Client: The target is a peptidase inhibitor family I36 protein from Streptomycetaceae: MAAAFLAGSSGSASADSSDCKSGWVCLWDYPGYDGAAWSAASGPGYYTVGSKVQGKVSSIWNNSSRTVYLWSECDNYIVLGPGASVYDLSDYNCGGTVYNTWNNRTDSLDIV

The starting nanobody, numbered sequentially, is: EVQLVESGGGLVQAGGSLRLSCVASGITLSKNFNAWYRQPPGNERDWVATIRGSAAPYADSVKGRFTVSRDNAKNTLYLQMNSLEPEDTATYYCWDRNYNIWGQGTLVTVSS

Backbone model:
Amino acid sequence: MAAAFLAGSSGSASADSSDCKSGWVCLWDYPGYDGAAWSAASGPGYYTVGSKVQGKVSSIWNNSSRTVYLWSECDNYIVLGPGASVYDLSDYNCGGTVYNTWNNRTDSLDIV
Amino acid sequence: EVQLVESGGGLVQAGGSLRLSCVASGITLSKNFNAWYRQPPGNERDWVATIRGSAAPYADSVKGRFTVSRDNAKNTLYLQMNSLEPEDTATYYCWDRNYNIWGQGTLVTVSS
Repeated sequence: MAAAFLAGSSGSASADSSDCKSGWVCLWDYPGYDGAAWSAASGPGYYTVGSKVQGKVSSIWNNSSRTVYLWSECDNYIVLGPGASVYDLSDYNCGGTVYNTWNNRTDSLDIV
Repeated sequence: EVQLVESGGGLVQAGGSLRLSCVASGITLSKNFNAWYRQPPGNERDWVATIRGSAAPYADSVKGRFTVSRDNAKNTLYLQMNSLEPEDTATYYCWDRNYNIWGQGTLVTVSS
């Protein structure tokens, strides 16, 4: 097996990391790139998050060469450059109280 | 009632510039998620640019040539189009995500 390039060599690997193909932007319903997954195919444009993870997105990997803007009901937004990831969206404040996070709130994205 | 009206389209020579306007009524654009799309003759509607707050992602084909902006006092969304190419020929549409409404479109024809 060609495991030499898997993210797991540094002590962590998602069970679903091989399913996020080059050029894709992948979203999961658990932190750490785990659980149910939905992906946007490569290519620029606006994407509504698919039903598999709608209202449940907790982690994201931008496995594309493009920049991704994440949208939600929050007053702010998140930008992922090429190759960037968010292990746990609960680490990102949505505004208001300290418990109001991006977890389970990503509803759409732009790939540019 | 909620309405978007595009204007500013026309015939222009390649290399020229146009500024499109989208005047909104019944909604306040300053807090809304808006986009420009275009539909080339005989083709499907393509994403051009999005604006929300200070973020303005663009499709690769227009990046560096087109600029989206908003005038909150006039409740108007703009698309400044520079260095126009024949491939930019299309009907341009303004879209509001929150109400999921489209304008009637404005035709831009770029001749060589």

Consultant: Nothing here is measured in a lab; the structures and each mutation's effect are computed predictions.

Client: The first mutant combines F33M, R52Y and W95F. The binder's Phe33 (CDR1) and Trp95 (CDR3) rest against target Tyr46. Phe33 and Arg52 (CDR2) contact target Trp71, and Arg52 hydrogen-bonds to the target backbone at Ser72 and Cys74. Gain or loss, in your view?

Consultant: A predicted gain, making this the current lead. Tyr52 keeps those contacts and extends along target Asp75, Asn76 and Tyr77. Phe95 stays on Tyr46, while Met33 only grazes target Ser72. The binder shifts, bringing its Tyr37 onto target Tyr46 and Asp110 but breaking its Thr50 hydrogen bond to Asp110. Tyr52's broader contact may help, though no mutation is isolated.

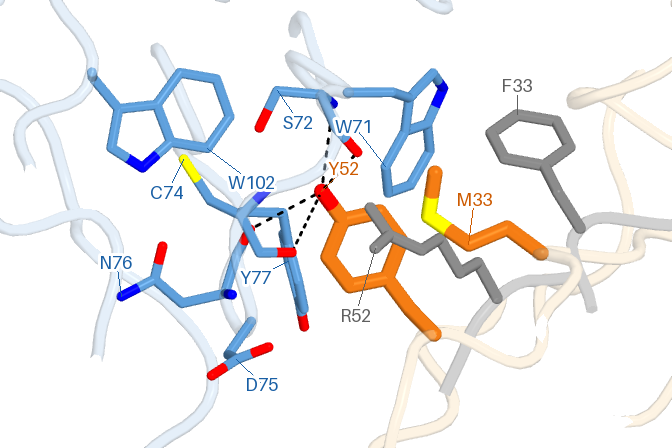
R52Y and F33M near target Trp71, Ser72 and Asn76, with old side chains gray, new ones orange and target residues blue. Each close-up shows one of several predicted models, with close polar atoms joined by dashes; the text follows the consensus of the predictions, so the two can differ.

Client: The binder's Phe95 lies against target Tyr46. Does F95E reduce affinity?

Consultant: No, predicted affinity rises greatly, and this becomes the current lead. Glu95 has no stable target contact, but the binder moves again. Its Tyr37 lets go, Met33 settles on target Tyr46 and Trp71, and Thr50 regains its bond to Asp110. Removing the ring may allow a better fit; the contacts don't explain whether the charge matters.

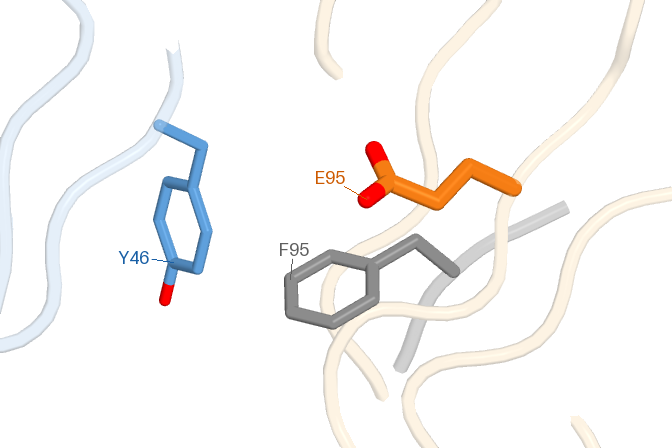
F95E beside target Tyr46.

Client: In CDR2, Ser54 touches target Met1 and Ala2, bonding to Ala2's backbone, and Pro57 sits on target Tyr69 and Trp71. Gain, loss or no change from S54E with P57N?

Consultant: A large predicted loss, with no reliable binding arrangement. Either mutation could be responsible, though swapping proline for a polar residue seems ill suited to that aromatic surface.

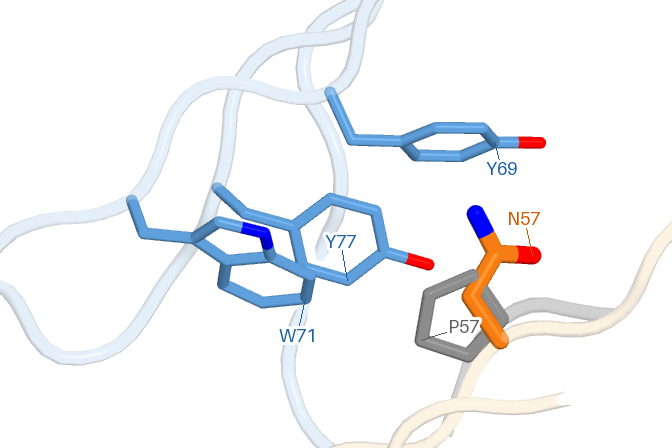
P57N near target Tyr69, Trp71 and Tyr77, overlaid on the earlier design's pose.

Client: I only have budget for improvements. Does P57N alone, replacing the proline on target Tyr69 and Trp71, qualify?

Consultant: It doesn't; predicted binding falls sharply, again without a dependable pose. This mutation is sufficient for the damage. Proline probably supplies both a nonpolar ring against the aromatics and a backbone restraint that asparagine lacks.

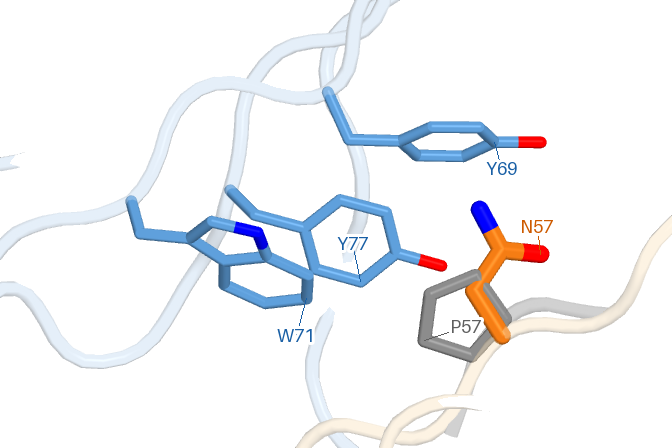
P57N by target Tyr69, Trp71 and Tyr77, placed on the earlier design's pose.

Client: Next are S54Y and R97T. The binder's Ser54 meets target Met1 and Ala2, while Arg97 in CDR3 lies on target Tyr46 and salt-bridges to Asp110. True or false: this binds less well than the current lead.

Consultant: True, far less well by prediction, and its placement is uncertain. Threonine cannot make that salt bridge, and tyrosine might crowd position 54, but their effects can't be separated.

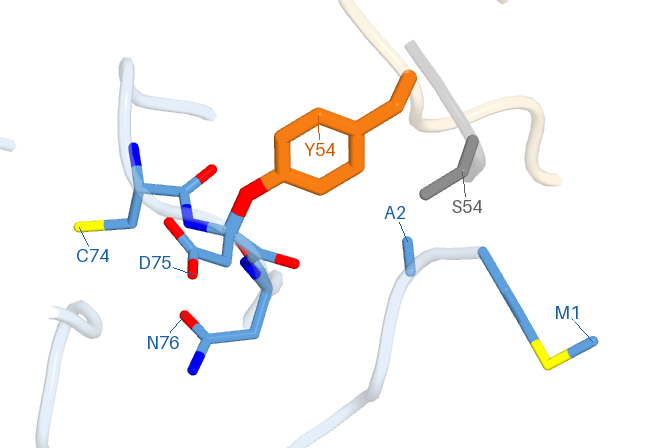
S54Y near target Met1, Ala2 and Asp75.

Client: In CDR2, Thr50 touches target Trp71 and hydrogen-bonds to Asp110, Pro57 covers target Tyr69 and Trp71, and Tyr58 grazes Tyr69. Do T50S, P57R and Y58I together give better affinity?

Consultant: No, much poorer predicted affinity, with no convincing pose. Losing Pro57 is a plausible cause, given P57N, although the other two may contribute.

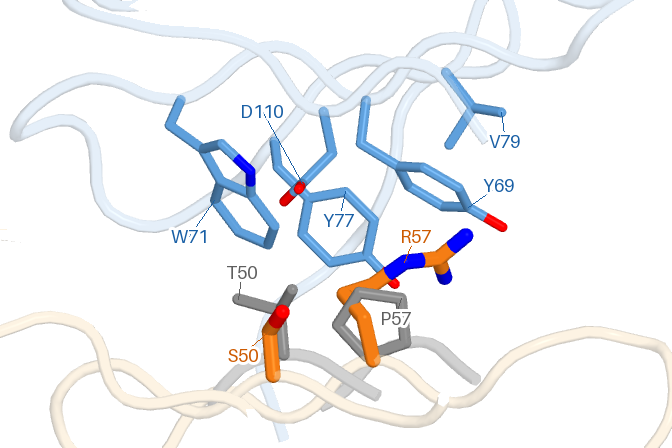
P57R and T50S near target Tyr69, Trp71 and Asp110, overlaid on the earlier design's pose.

Client: The binder's Tyr52 now rests on target Trp71, and Tyr58 brushes target Tyr69. Is Y52R with Y58L a gain or a loss?

Consultant: A predicted gain, and both carry forward in the current lead. The restored Arg52 lies against target Trp71 and Ser72, bonds to Ser72's backbone and forms a salt bridge with Asp107. Leu58 still only brushes Tyr69, and binder Ser54 loosens from target Met1. Arginine seems the likelier contributor, since it suits an aromatic surface bordered by acids, but it isn't tested alone.

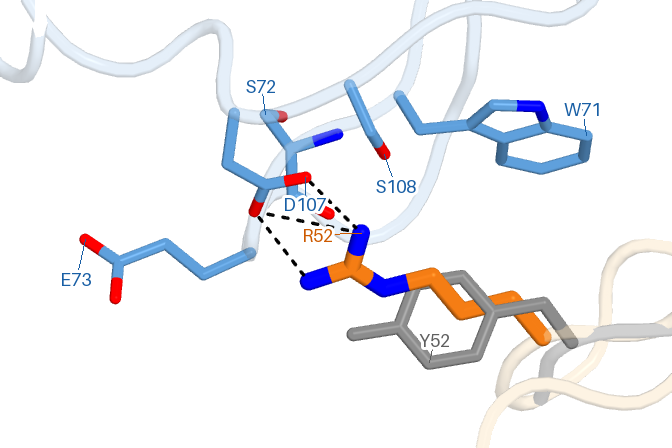
Y52R among target Trp71, Ser72 and Asp107.

Client: The binder's Pro57 now contacts target Tyr69, Trp71 and Tyr77. Does P57D reduce affinity?

Consultant: Yes, predicted affinity drops steeply, and no trustworthy pose emerges. Aspartate would give up proline's rigidity and put a charge against three aromatic rings, probably a poor exchange.

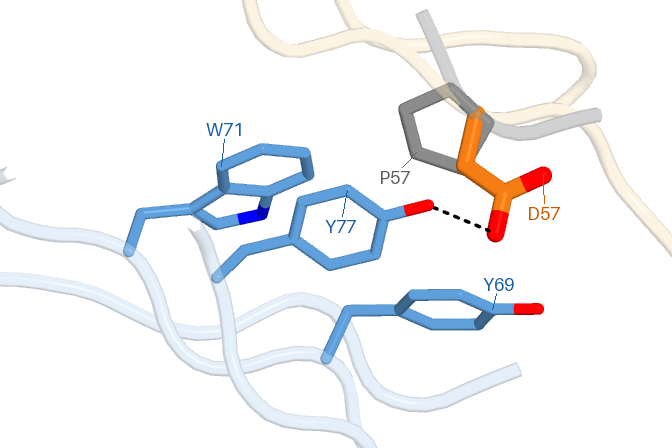
P57D beside target Tyr69, Trp71 and Tyr77.

Client: The binder's Arg52 and Arg97 pair with target Asp107 and Asp110, respectively. Gain, loss or no change from R52E with R97N?

Consultant: A heavy predicted loss, leaving the binder's position unresolved. Neither replacement can form those salt bridges, and Glu52 may repel Asp107. Each one's share is unknown.

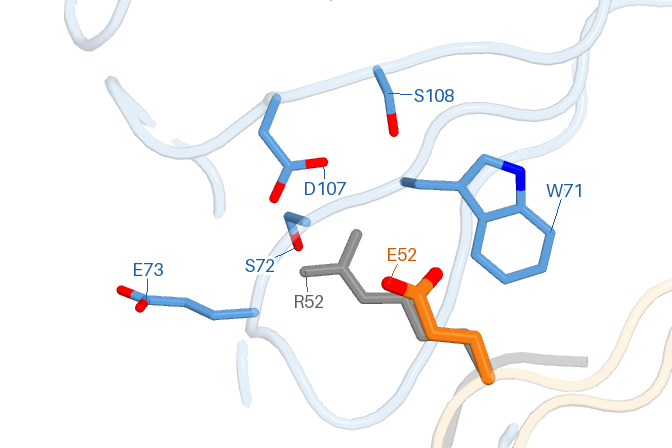
R52E near target Trp71, Glu73 and Asp107, placed on the earlier design's pose.

Client: Ala55 in CDR2 touches target Trp71 and Tyr77. Does A55M earn a place in my budget?

Consultant: It doesn't; predicted binding is essentially flat. Met55 keeps both contacts and adds target Asp75 and Asn76. There appears to be room here, but a nonpolar chain may gain little from those polar neighbors.

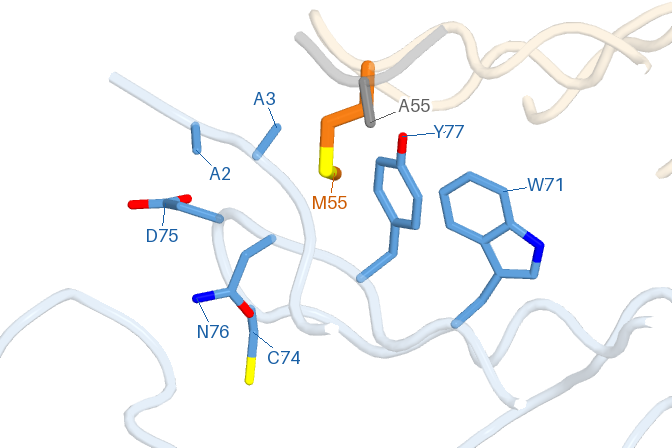
A55M near target Trp71, Asp75, Asn76 and Tyr77.

Client: Consider T50G, R52K and P57G. All three original residues contact target Trp71; Thr50 also bonds to target Asp110, Arg52 to Ser72 and Asp107, and Pro57 meets Tyr69 and Tyr77. True or false: binding weakens.

Consultant: True, it is predicted to weaken greatly. Lys52 salt-bridges to target Glu73 and Asp107 but lacks the Ser72 backbone bond. Both glycines make only glancing contact, the position 50 bond to Asp110 disappears, and binder Ala55 leaves Trp71. New contacts elsewhere, including a backbone bond from binder Leu58 to target Tyr69, apparently cannot offset the thinner packing and a probably floppier loop.

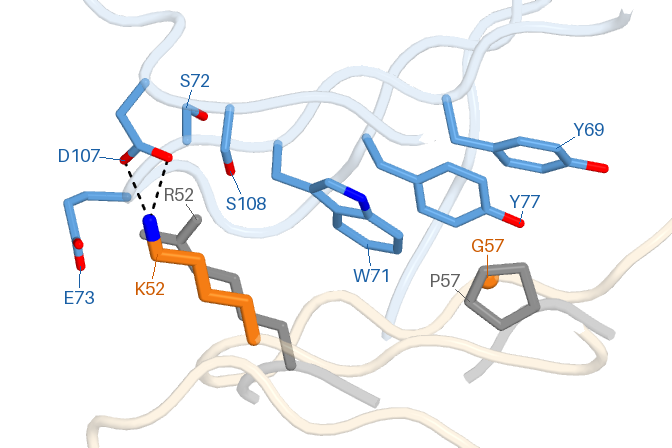
R52K and P57G near target Tyr69, Trp71, Glu73 and Asp107.

Client: Ala55 sits on target Trp71 and Tyr77, while Asn98 in CDR3 has no lasting target contact. Does A55M with N98D give better affinity than the current lead?

Consultant: No, about equal predicted affinity. Met55 again reaches target Asp75 and Asn76, and Asp98 stays unengaged, so the result resembles A55M alone.

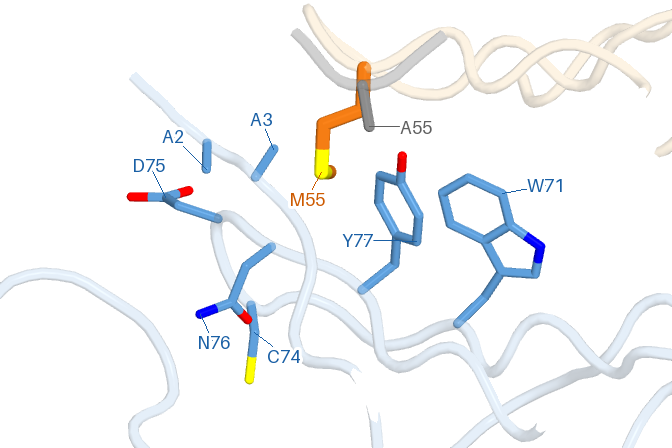
A55M alongside target Trp71, Asp75, Asn76 and Tyr77.

Client: And N98D by itself, at that noncontacting binder position: gain or loss?

Consultant: Seemingly neither; the prediction is a wash. Asp98 finds no steady partner, and its charge is probably too far from the target to matter.

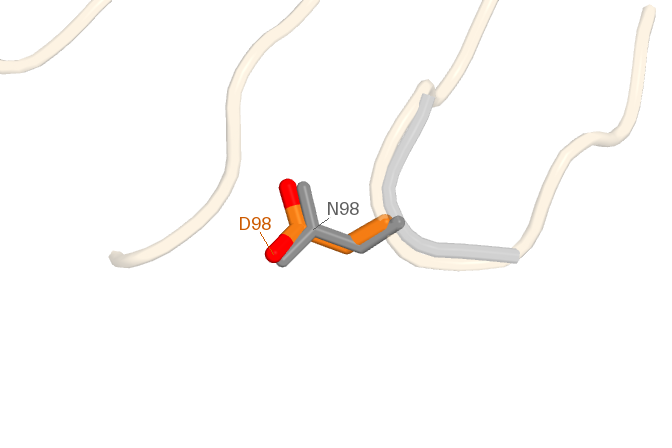
N98D, with no target residue close enough to draw.

Client: The binder's Thr50 touches target Trp71 and hydrogen-bonds to Asp110. Does T50F reduce affinity?

Consultant: Yes, by a wide predicted margin. Phe50 touches more residues, namely target Tyr69, Trp71, Asp110 and Val112, but cannot make the hydrogen bond. Binder Arg52 also loses its Asp107 salt bridge and Ser72 packing, and Met33 leaves target Tyr46. The bulky ring seems to displace its neighbors.

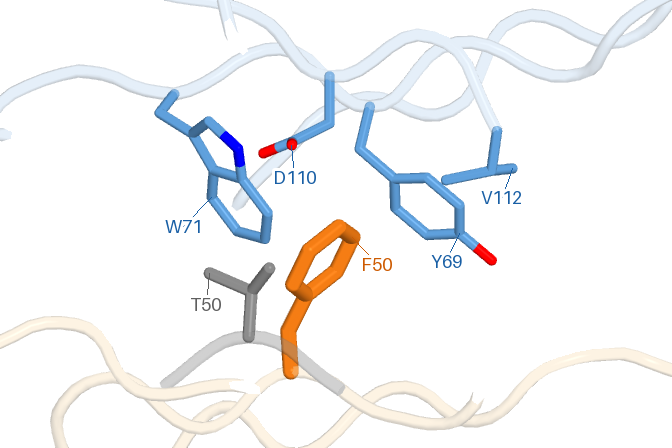
T50F among target Tyr69, Trp71, Asp110 and Val112.

Client: The binder's Arg97 lies on target Tyr46 and pairs with Asp110. Gain, loss or no change from R97Y?

Consultant: No appreciable predicted change. Tyr97 contacts both residues and hydrogen-bonds to Asp110. Positive charge therefore seems dispensable here if the side chain can cover Tyr46 and still donate a bond to the acid.

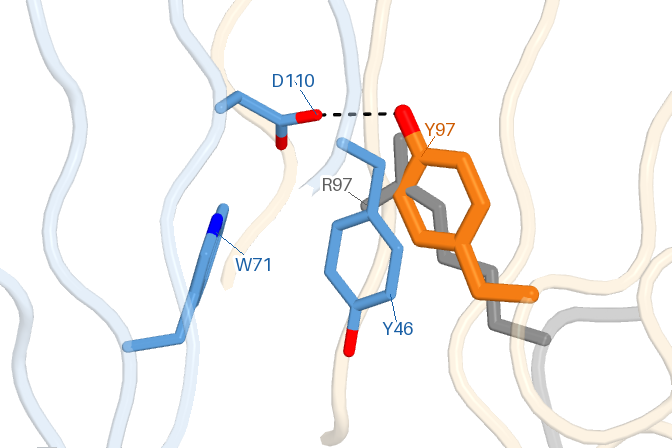
R97Y beside target Tyr46, Trp71 and Asp110.

Client: The binder's Arg52 engages target Trp71, Ser72 and Asp107, and Leu58 skims target Tyr69. Does R52L with L58D qualify for my budget?

Consultant: It doesn't; predicted binding goes far down, with no credible pose. Leucine offers none of arginine's polar bonds, a likely cost, though Asp58 could also be unfavorable.

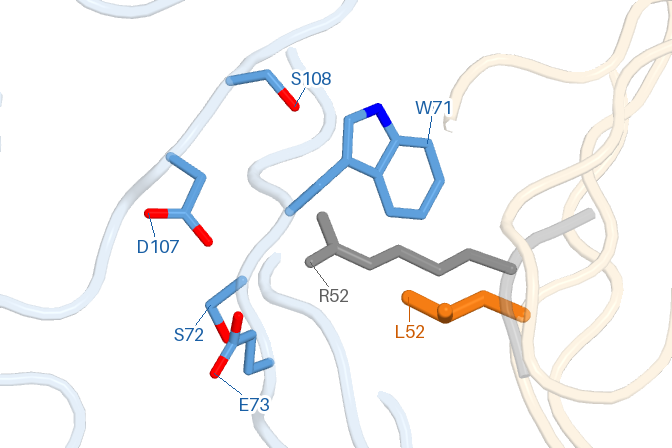
R52L near target Trp71, Ser72 and Asp107.

Client: Tyr99 in CDR3 makes no consistent target contact. True or false: Y99N binds less well than the current lead.

Consultant: False; it is predicted to bind about as well. Asn99 doesn't engage the target either, so the ring apparently contributes little to the interface.

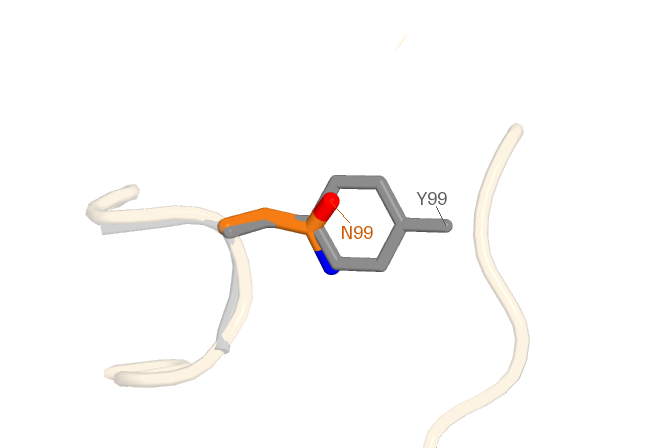
Y99N, with no target residue near enough to show.

Client: Does R97E, replacing the arginine on target Tyr46 and Asp110, give better affinity?

Consultant: No, far poorer predicted affinity, and the binder has no well-defined placement. Unlike arginine or tyrosine, charged glutamate cannot donate a hydrogen bond to Asp110, and it probably repels it.

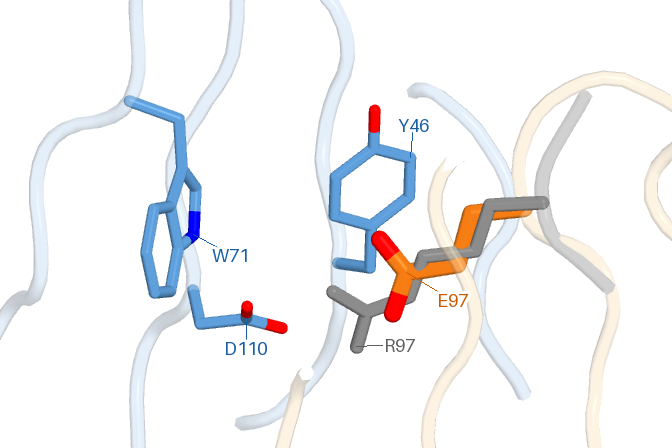
R97E near target Tyr46, Trp71 and Asp110.

Client: The binder's Thr50 bonds to target Asp110, Arg52 bonds to Ser72 and Asp107, and Ser54 only brushes target Met1, Ala2 and Asp75. Are T50I, R52L and S54Y together a gain or a loss?

Consultant: A large predicted loss, without a reliable pose. Isoleucine and leucine remove the polar partners these positions give the two target aspartates. That could explain it, but Tyr54 may share the blame.

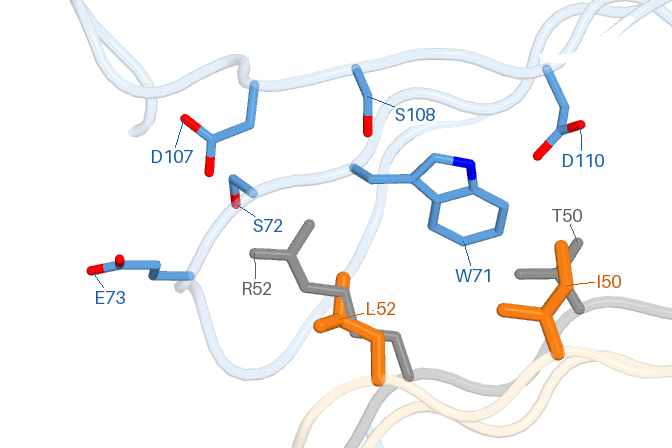
R52L and T50I near target Trp71, Asp107 and Asp110.

Client: Which design comes out best overall?

Consultant: The current lead, from the Y52R and Y58L mutant. Its net changes from the start are F33M, Y58L and W95E. It is predicted to bind far better than the starting nanobody, with a confidently modelled interface.

Its sequence is: EVQLVESGGGLVQAGGSLRLSCVASGITLSKNMNAWYRQPPGNERDWVATIRGSAAPLADSVKGRFTVSRDNAKNTLYLQMNSLEPEDTATYYCEDRNYNIWGQGTLVTVSS

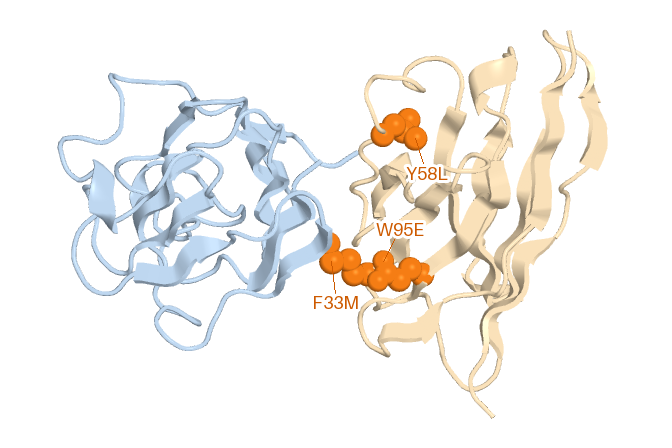
The final complex, with the target pale blue, the binder pale orange and side chains that differ from the start as orange spheres.

Client: What does this target want from a binder?

Consultant: The predictions favor close packing over its aromatic residues, with bonding partners for the nearby acids. Binder Pro57 covers target Tyr69, Trp71 and Tyr77, supported by Ala55 and framework Trp47, while Met33 spans target Tyr46 and Trp71. Position 50 seems to need a compact hydrogen-bond donor such as threonine for target Asp110. Arginine at 52 reaches target Trp71, Ser72 and Asp107, and either arginine or tyrosine at 97 serves Tyr46 and Asp110. At 95, glutamate is favored over phenylalanine despite making no steady contact.

The predictions argue against replacing Pro57, putting a bulky ring at 50 or placing an acid at 97. Leucine or glutamate at 52 also looks unfavorable, though only tested in combinations. The substitutions tried at 55, 98 and 99 are tolerated but bring no predicted gain.